Reading an antibody interface with HxsD, change by change

A tyrosine on a helix of HxsD, a bacterial His-Xaa-Ser system protein, offers a binder both a broad ring to pack against and a hydroxyl to hydrogen-bond with. The antibody Fv followed here was modelled around it. All structures and effects on binding were computed by a structure prediction model, so they are presumably sensible estimates, but none was measured.

Target sequence: MLERVISFDPAAYSLETIQRAAYRYIDKFSIGFNVKEASIDCILQFDKEVDDLDGVIQDFRKEVLDQHLRARIAKETESIRHLILAHAFSRTGLV

Starting design: VH: QVQLVQSGAEVKKPGASVKVSCKAFGYGVSSLLIHWVRQAPGQGLEWVGWIDMKSGRTNYAQKFQGRVTMTRDTSISTAYMELSRLRSDDTAVYYCARFDTDILALDIWGQGTMVTVSS VL: DIQMTQSPSSVSASVGDRVTIACRASESIGTLLNWYQQRPGKAPQLLIYAASNLHSGVPSRFSGSGSGTDFTLTINSLQPEDFATYYCQQVLSRPTTFGGGTKLEIK

Predicted complex (target, then binder):
């Protein structure tokens, strides 16, 4: 069994985001977490049969970023959507 | 939209094996992550393991390692849990449940299968 | 393994009461905690995921809070159908683990 540790800044990435991304790779590796004040360390455990291990790790990093950006965009557009709805109601006189 | 239906109750003698089935109905059932959770009479919930329907990969609780085997048949969207060398303390209701990887929770449960190991 | 401790193990309450159930993790799990309701003779049902998000169809009288190691489930204005056993579950570390349950009984 091969093991790799990769780390994320907890100020930038939540455990939920990383775990959600990790479940996209359930067929490639198992993940453990070591949560520190300044670091989320992810312990990736691979089967002996995994080819291109570094490629899988890079794809996982991209998925974590993608999950983070999706969550951030959803939160930011929720605020804008609320503002758009308030403006629309004000113009129609329904509020 | 997804529904999980389990096989019927089983009565077994100590030392035997039991195989419980969990059939999935609905959209996307070929890619489900199925957990197995058991509950002894009057007791709490105990995780047994999971199987990924898409890859067939499994993960078992250490307590059951070497006695449990989880398999699936993708052609009929069915997961199986087999527990061998049964003992009286394996008497429990065995549930299958879908783990939704977007919300990270068991959001759909089968009805449960009672397995009684007679002493 | 991460151990989950629920308290109390049982509670008696009346319809209309506010009830709070606690769950504590042996190490920090962020917000990766779920709550389940199990009525007698039935399979568990998801109530709350990620510590505070109500699952679809769950009444708003249920709420969850907490992060790290200490979590609570609150039921405002208890209804007859709420008499059940409640379980927490951590989903950070493998194996996933459940609390021992809290049985809510009618007074």
């Amino acid at each position: 069994m091969l093991e790799r540790v990769i780390s994320f800044d907890p100020a930038a990435y939540s455990l939920e985001t990383i775990q959600r991304a990790a479940y996209r790779y359930i067929d490639k590796f198992s993940i453990g977490f070591n949560v520190k004040e300044a670091s989320i360390d992810c312990i990736l455990q691979f089967d002996k049969e995994v080819d291109d291990l570094d490629g899988v790790i890079q794809d996982f990093r991209k998925e974590v970023l993608d999950q983070h950006l999706r969550a951030r965009i959803a939160k930011e557009t929720e605020s804008i959507r609320h503002l758009i709805l308030a403006h629309a109601f004000s113009r129609t006189g329904l509020v | 939209q997804v529904q999980l239906v389990q096989s019927g109750a089983e009565v077994k003698k100590p030392g035997a094996s039991v195989k419980v089935s969990c059939k999935a109905f609905g959209y996307g059932v070929s890619s489900l992550l199925i957990h197995w959770v058991r509950q002894a009479p009057g007791q709490g919930l105990e995780w047994v393991g999971w199987i990924d329907m898409k890859s067939g990969r499994t993960n078992y609780a250490q307590k059951f390692q070497g006695r449990v085997t989880m398999t699936r048949d993708t052609s009929i969207s069915t997961a199986y849990m087999e527990l061998s060398r049964l003992r009286s303390d394996d008497t429990a209701v065995y549930y299958c449940a879908r783990f939704d990887t977007d919300i990270l929770a068991l959001d759909i449960w089968g009805q449960g299968t009672m397995v009684t190991v007679s002493s | 393994d991460i151990q989950m401790t629920q308290s109390p193990s049982s509670v008696s309450a009346s319809v209309g009461d506010r009830v709070t159930i606690a769950c504590r993790a042996s190490e920090s799990i962020g917000t990766l905690l779920n709550w389940y309701q199990q009525r007698p003779g039935k399979a568990p049902q998801l109530l709350i995921y990620a510590a505070s998000n109500l699952h679809s169809g769950v009444p708003s009288r249920f709420s969850g809070s907490g992060s790290g190691t200490d979590f609570t489930l609150t039921i405002n204005s208890l209804q007859p159908e709420d008499f059940a056993t409640y379980y927490c579950q951590q989903v950070l570390s493998r194996p996933t683990t459940f609390g021992g349950g809290t049985k809510l009984e009618i007074k």

Residues are numbered sequentially along each chain, not by an antibody scheme. At the start, heavy-chain L33, F99, T101 and L104 surrounded that tyrosine, target Y23, while heavy-chain L33 and W50 lay against target I26. Light-chain L32 and L92 covered a neighbouring patch around target L15. Each trial changed the reference, meaning the best design so far.

Trial 1. Heavy-chain R57->K + light-chain S28->I ranked higher than the start. The arginine had made a hydrogen bond to target S30 and a salt bridge to target D47. Lysine kept the bridge and traded the hydrogen bond for packing against target D27. Isoleucine grazed target V35, where serine had made no steady contact. Either change could have helped, and both entered the reference.

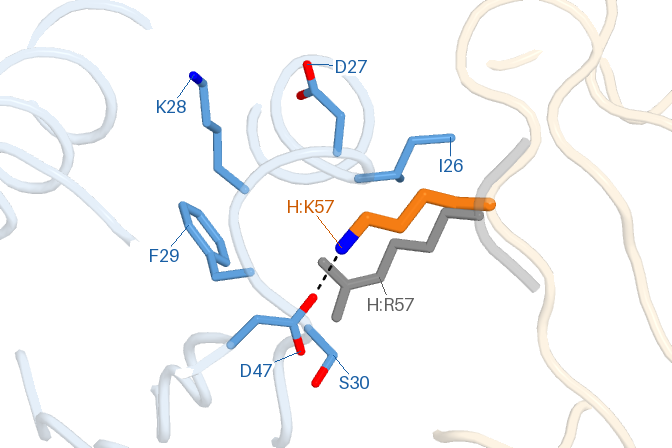
Heavy-chain R57->K is shown near target D27, S30 and D47, with the old side chain gray, the new one orange and target residues blue. Only one of the repeated predictions is pictured each time, with dashes for its possible hydrogen bonds; the discussion ignores those that don't recur across predictions.

Trial 2. Light-chain L92->Q + R94->W ranked far lower and was dropped. The leucine had rested on target L15 and F33, its backbone hydrogen-bonded to target Q19, while the arginine only brushed target S30. The variant could not be placed reliably. Polar glutamine may have suited that hydrophobic patch poorly, but the two changes were not separated.

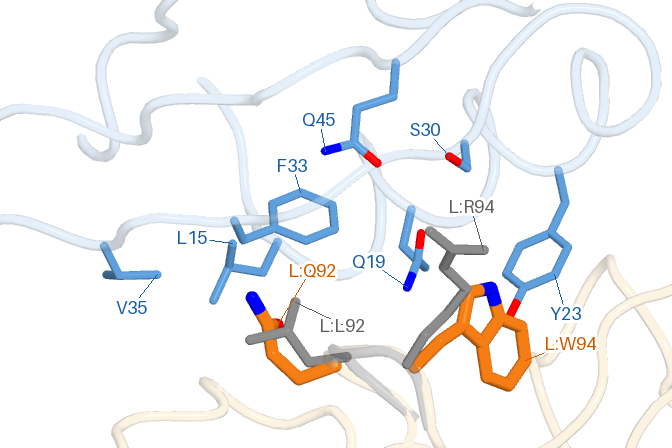
Light-chain L92->Q + R94->W is laid onto the reference pose beside target L15, Y23, S30 and F33.

Trial 3. Heavy-chain K57->Q + D102->E was predicted to bind far more weakly, so the reference stood. Neutral glutamine lost the salt bridge to target D47 and the packing on D27, and merely skimmed target I26. Glutamate preserved the backbone hydrogen bond to target R20. The missing charge pair seemed the likelier cause, although the longer acid could also have contributed.

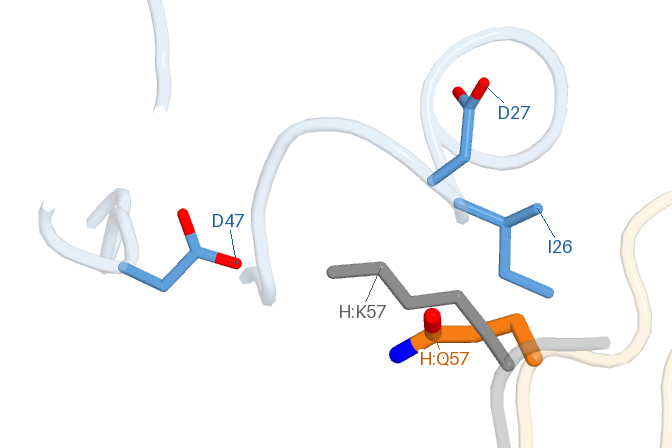
Heavy-chain K57->Q is shown with target I26, D27 and D47.

Trial 4. Light-chain L32->Q + R94->S ranked far lower and was discarded. Leucine had covered target L15, E16 and Q19, whereas glutamine left L15, packed on E16 and hydrogen-bonded to Q19. The pose shifted, and the serine grazed the target's C-terminal tail instead of S30. Heavy-chain W50 gained a hydrogen bond to the backbone of target V95, and heavy-chain K57 moved from target D27 to pack on I26 and bond to its backbone. New hydrogen bonds were thus no guarantee of improvement.

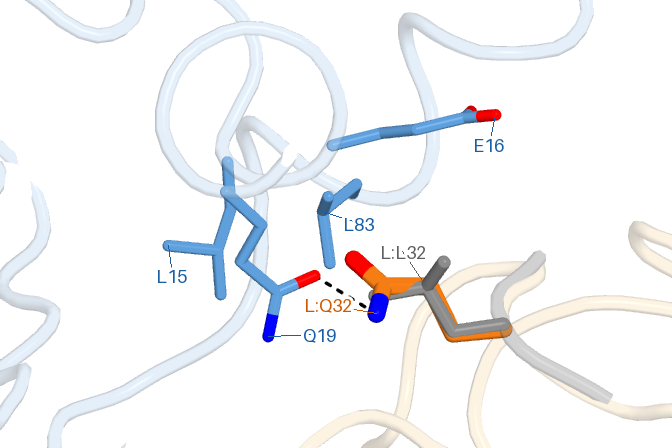
Light-chain L32->Q is shown near target L15, E16 and Q19, with the old binder laid onto the new pose.

Trial 5. With light-chain I29->A, the design ranked lower, and isoleucine stayed. A faint contact with target L15 vanished, as did the packing of heavy-chain K57 on target D27. Since the isoleucine hardly reached the target, its bulk may have mattered more for supporting its own loop, CDR-L1.

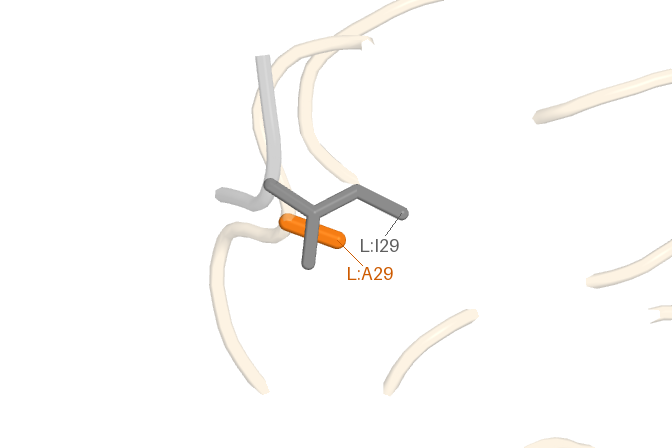
Light-chain I29->A is shown with no target residue close enough to be drawn.

Trial 6. Heavy-chain D102->E + light-chain L32->H ranked far below the reference, which was retained. The aspartate had made a backbone hydrogen bond to target R20, and the leucine had lain across target L15, E16 and Q19. No dependable pose emerged for the variant. A rigid, more polar histidine might have fitted the helix badly, but the glutamate, shared with trial 3, remained a suspect too.

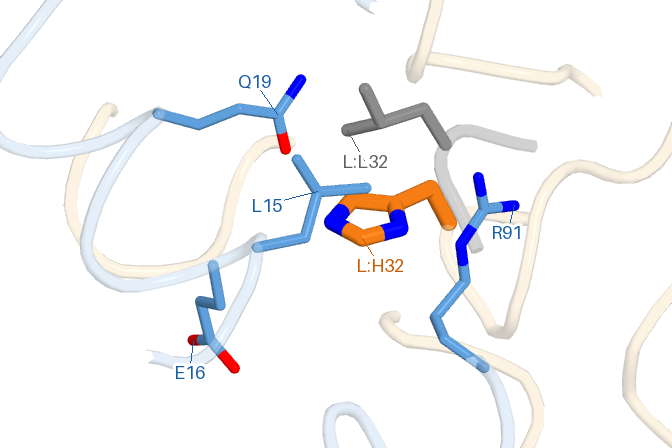
Light-chain L32->H is shown with target L15, E16, Q19 and R91.

Trial 7. Light-chain L92->Y was predicted to bind far more weakly and was not kept. The leucine had sat against target L15 and F33, but with tyrosine the pose was too uncertain to read contacts from. This single change showed the position to be sensitive, perhaps because a large flat ring was harder to accommodate than leucine.

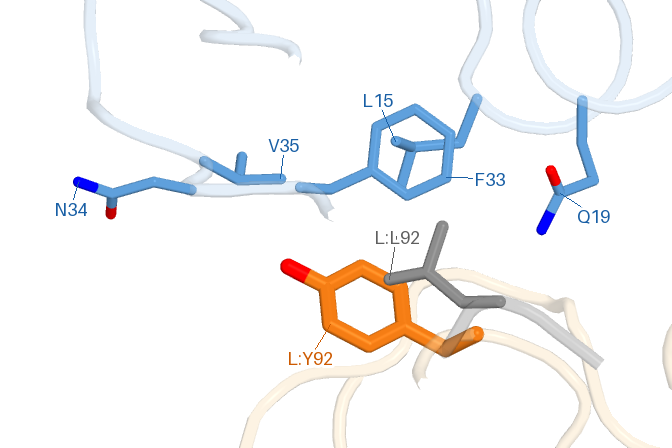
Light-chain L92->Y is shown beside target L15, Q19 and F33.

Trial 8. Light-chain L32->V ranked far lower, leaving the reference unchanged. Valine still touched target L15 and E16 but no longer reached Q19. The pose moved, and heavy-chain K57 lost its salt bridge to target D47. Hydrophobicity alone was apparently insufficient, and leucine's extra reach may have helped seat the whole Fv.

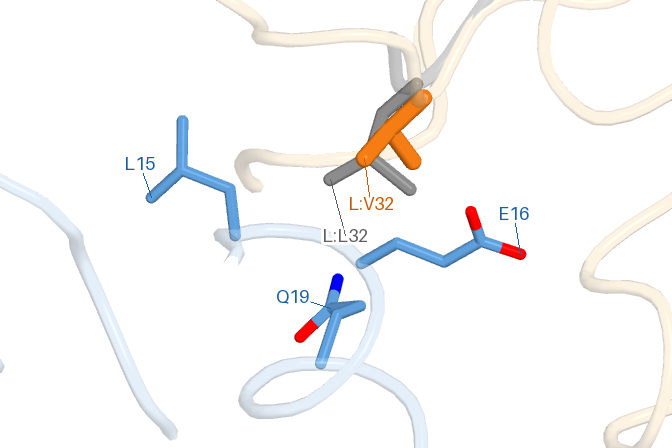
Light-chain L32->V is shown against target L15, E16 and Q19.

Trial 9. For light-chain L92->I + R94->M, the prediction was weaker binding, and neither change was adopted. Isoleucine retained the packing on target L15 and F33 and the backbone hydrogen bond to Q19. Methionine exchanged a glancing contact with target S30 for one with Y23, and heavy-chain K57 came off target D27. These small differences did not reveal which change was responsible.

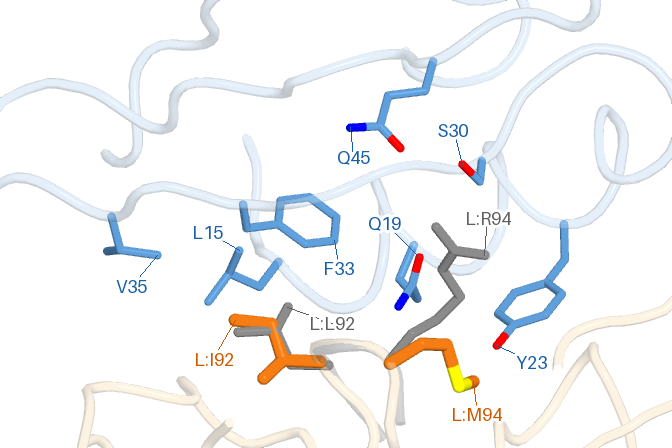
Light-chain L92->I + R94->M is shown with target L15, Y23, S30 and F33.

Trial 10. Light-chain L32->G + L92->F ranked far lower and was set aside. Both leucines covering target L15 were replaced, and no trustworthy pose resulted. Glycine removes a side chain and loosens the backbone, while phenylalanine adds rigid bulk, so either could have spoiled the fit.

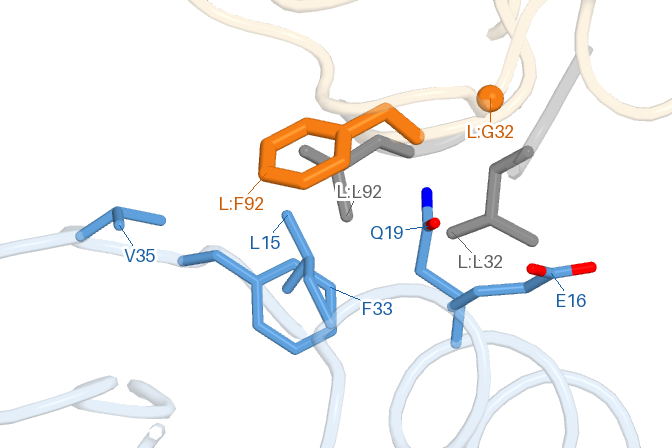
Light-chain L32->G + L92->F is shown near target L15, E16, Q19 and F33.

Trial 11. On its own, light-chain L92->I ranked lower, so leucine remained. Contacts with target L15, F33 and Q19 persisted, while heavy-chain K57 again lost its packing on target D27. The local contacts did not explain the drop. Isoleucine branches closer to the backbone, which may have subtly altered the fit.

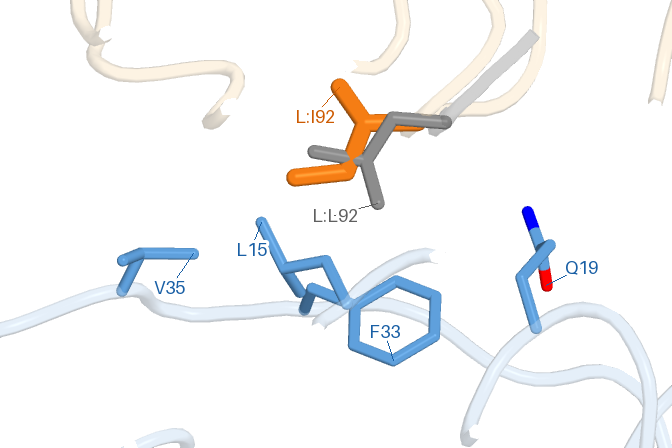
Light-chain L92->I is shown with target L15, Q19, F33 and V35.

Trial 12. Heavy-chain D52->I + F99->R was predicted to bind far more weakly and was rejected. The aspartate had only skimmed target I26, whereas the phenylalanine had packed against target Y23. The variant had no reliable pose. Putting a charge into the largely hydrophobic surroundings of Y23 was a plausible cause, though it was not tested alone.

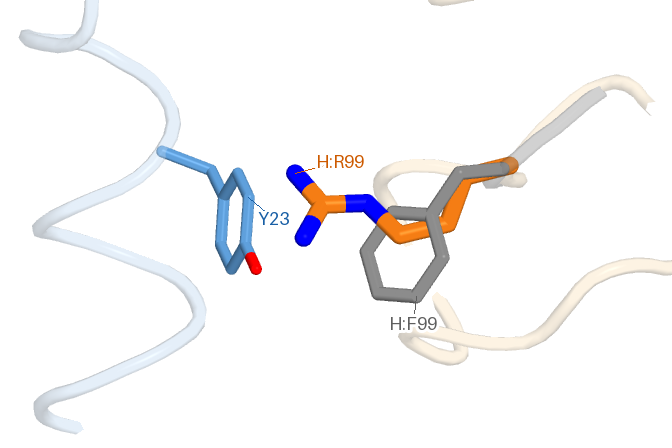
Heavy-chain F99->R is laid onto the reference pose beside target Y23.

Trial 13. Heavy-chain D52->Y + light-chain R94->W was predicted to bind more tightly and became the reference. The old residues had scarcely reached target I26 and S30, respectively. Tyrosine now packed on target I26 and D27, while tryptophan lay against target Y23 and S30 and hydrogen-bonded to Y23. Heavy-chain S55 gained a hydrogen bond to target D27, and heavy-chain K57 gave up its D27 packing while bonding to the backbone of target I26. Both rings plausibly filled underused space, and removing an acid near target D27 may have helped, but neither change could be credited alone.

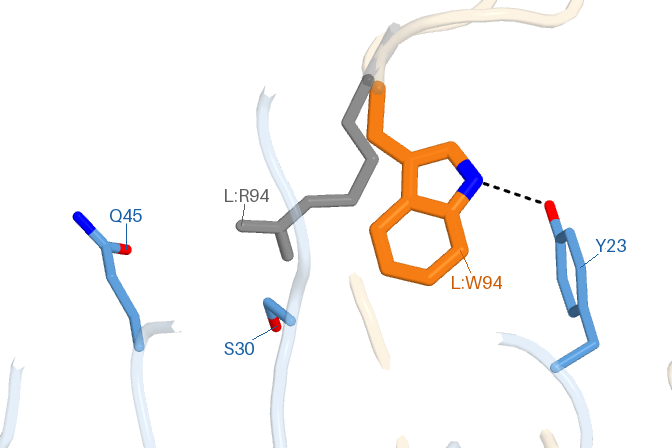
Light-chain R94->W is shown with target Y23, S30 and Q45.

Trial 14. Light-chain L92->Y, made on the new reference, ranked lower and was dropped. This time the pose was readable. Tyrosine kept the leucine's contacts with target L15, F33 and Q19 and added a hydrogen bond to the F33 backbone. Those contacts left the decline unexplained, though it again suggested a preference for leucine's shape.

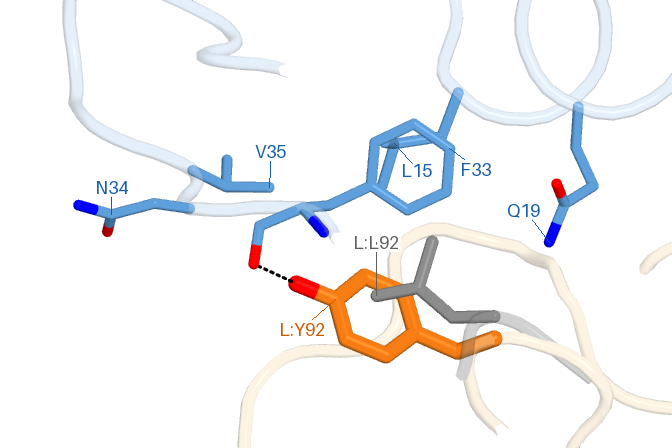
Light-chain L92->Y is shown near target L15, Q19, F33 and N34.

Trial 15. Light-chain W94->Y ranked higher and was carried forward. Tyrosine preserved both the hydrogen bond and the packing with target Y23, but no longer packed on target S30. No added contact accounted for the gain. The smaller ring may simply have met Y23 with less crowding.

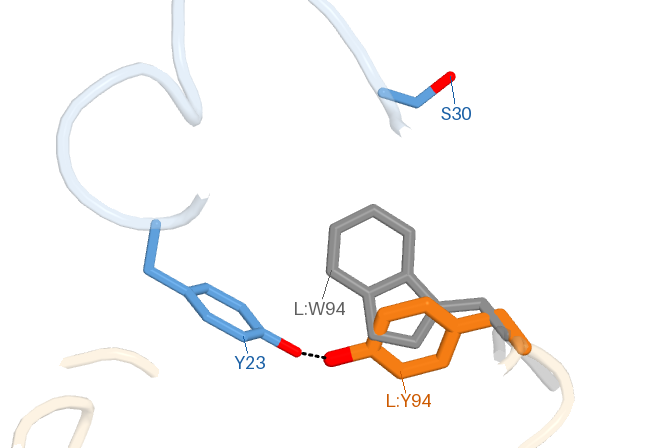
Light-chain W94->Y is shown beside target Y23 and S30.

The best design overall came from trial 15 and carried heavy-chain D52->Y + R57->K and light-chain S28->I + R94->Y. It ranked far higher than the start, and its interface was predicted with confidence.

Final design: VH: QVQLVQSGAEVKKPGASVKVSCKAFGYGVSSLLIHWVRQAPGQGLEWVGWIYMKSGKTNYAQKFQGRVTMTRDTSISTAYMELSRLRSDDTAVYYCARFDTDILALDIWGQGTMVTVSS VL: DIQMTQSPSSVSASVGDRVTIACRASEIIGTLLNWYQQRPGKAPQLLIYAASNLHSGVPSRFSGSGSGTDFTLTINSLQPEDFATYYCQQVLSYPTTFGGGTKLEIK

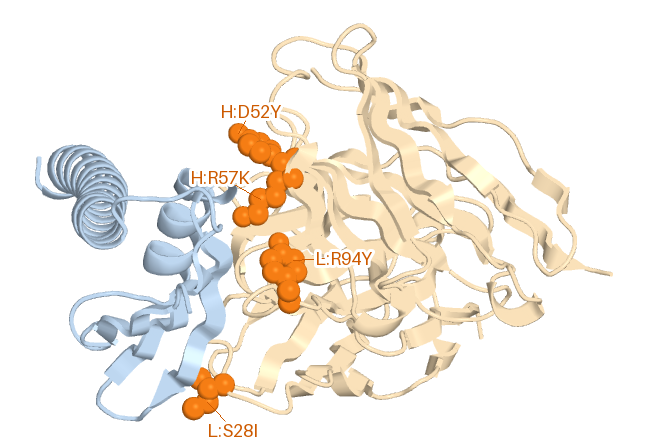
The whole final complex is shown with the target pale blue, the binder pale orange and side chains that differ from the start as orange spheres.

The predictions favored a binder that enclosed target Y23, using heavy-chain L33, F99, T101 and L104 together with a hydrogen-bonding aromatic at light-chain 94, preferably tyrosine. Around target I26 and D27, the favored design placed aromatics at heavy-chain 50 and 52 and a hydrogen-bonding serine at 55, with a positive charge at heavy-chain 57 facing target D47. Over target L15, Q19 and F33, the predictions preferred leucine at light-chain 32 and 92. Isoleucine was retained at light-chain 29, and another at 28 ended up packed against target V35.

The predictions argued against shortening light-chain 29 or 32, and against isoleucine or tyrosine at light-chain 92. Less certainly, because these changes came in pairs, they also disfavored polar replacements for light-chain L32, glutamine at light-chain 92, a neutral heavy-chain 57, a charged heavy-chain 99 and a longer acid at heavy-chain 102.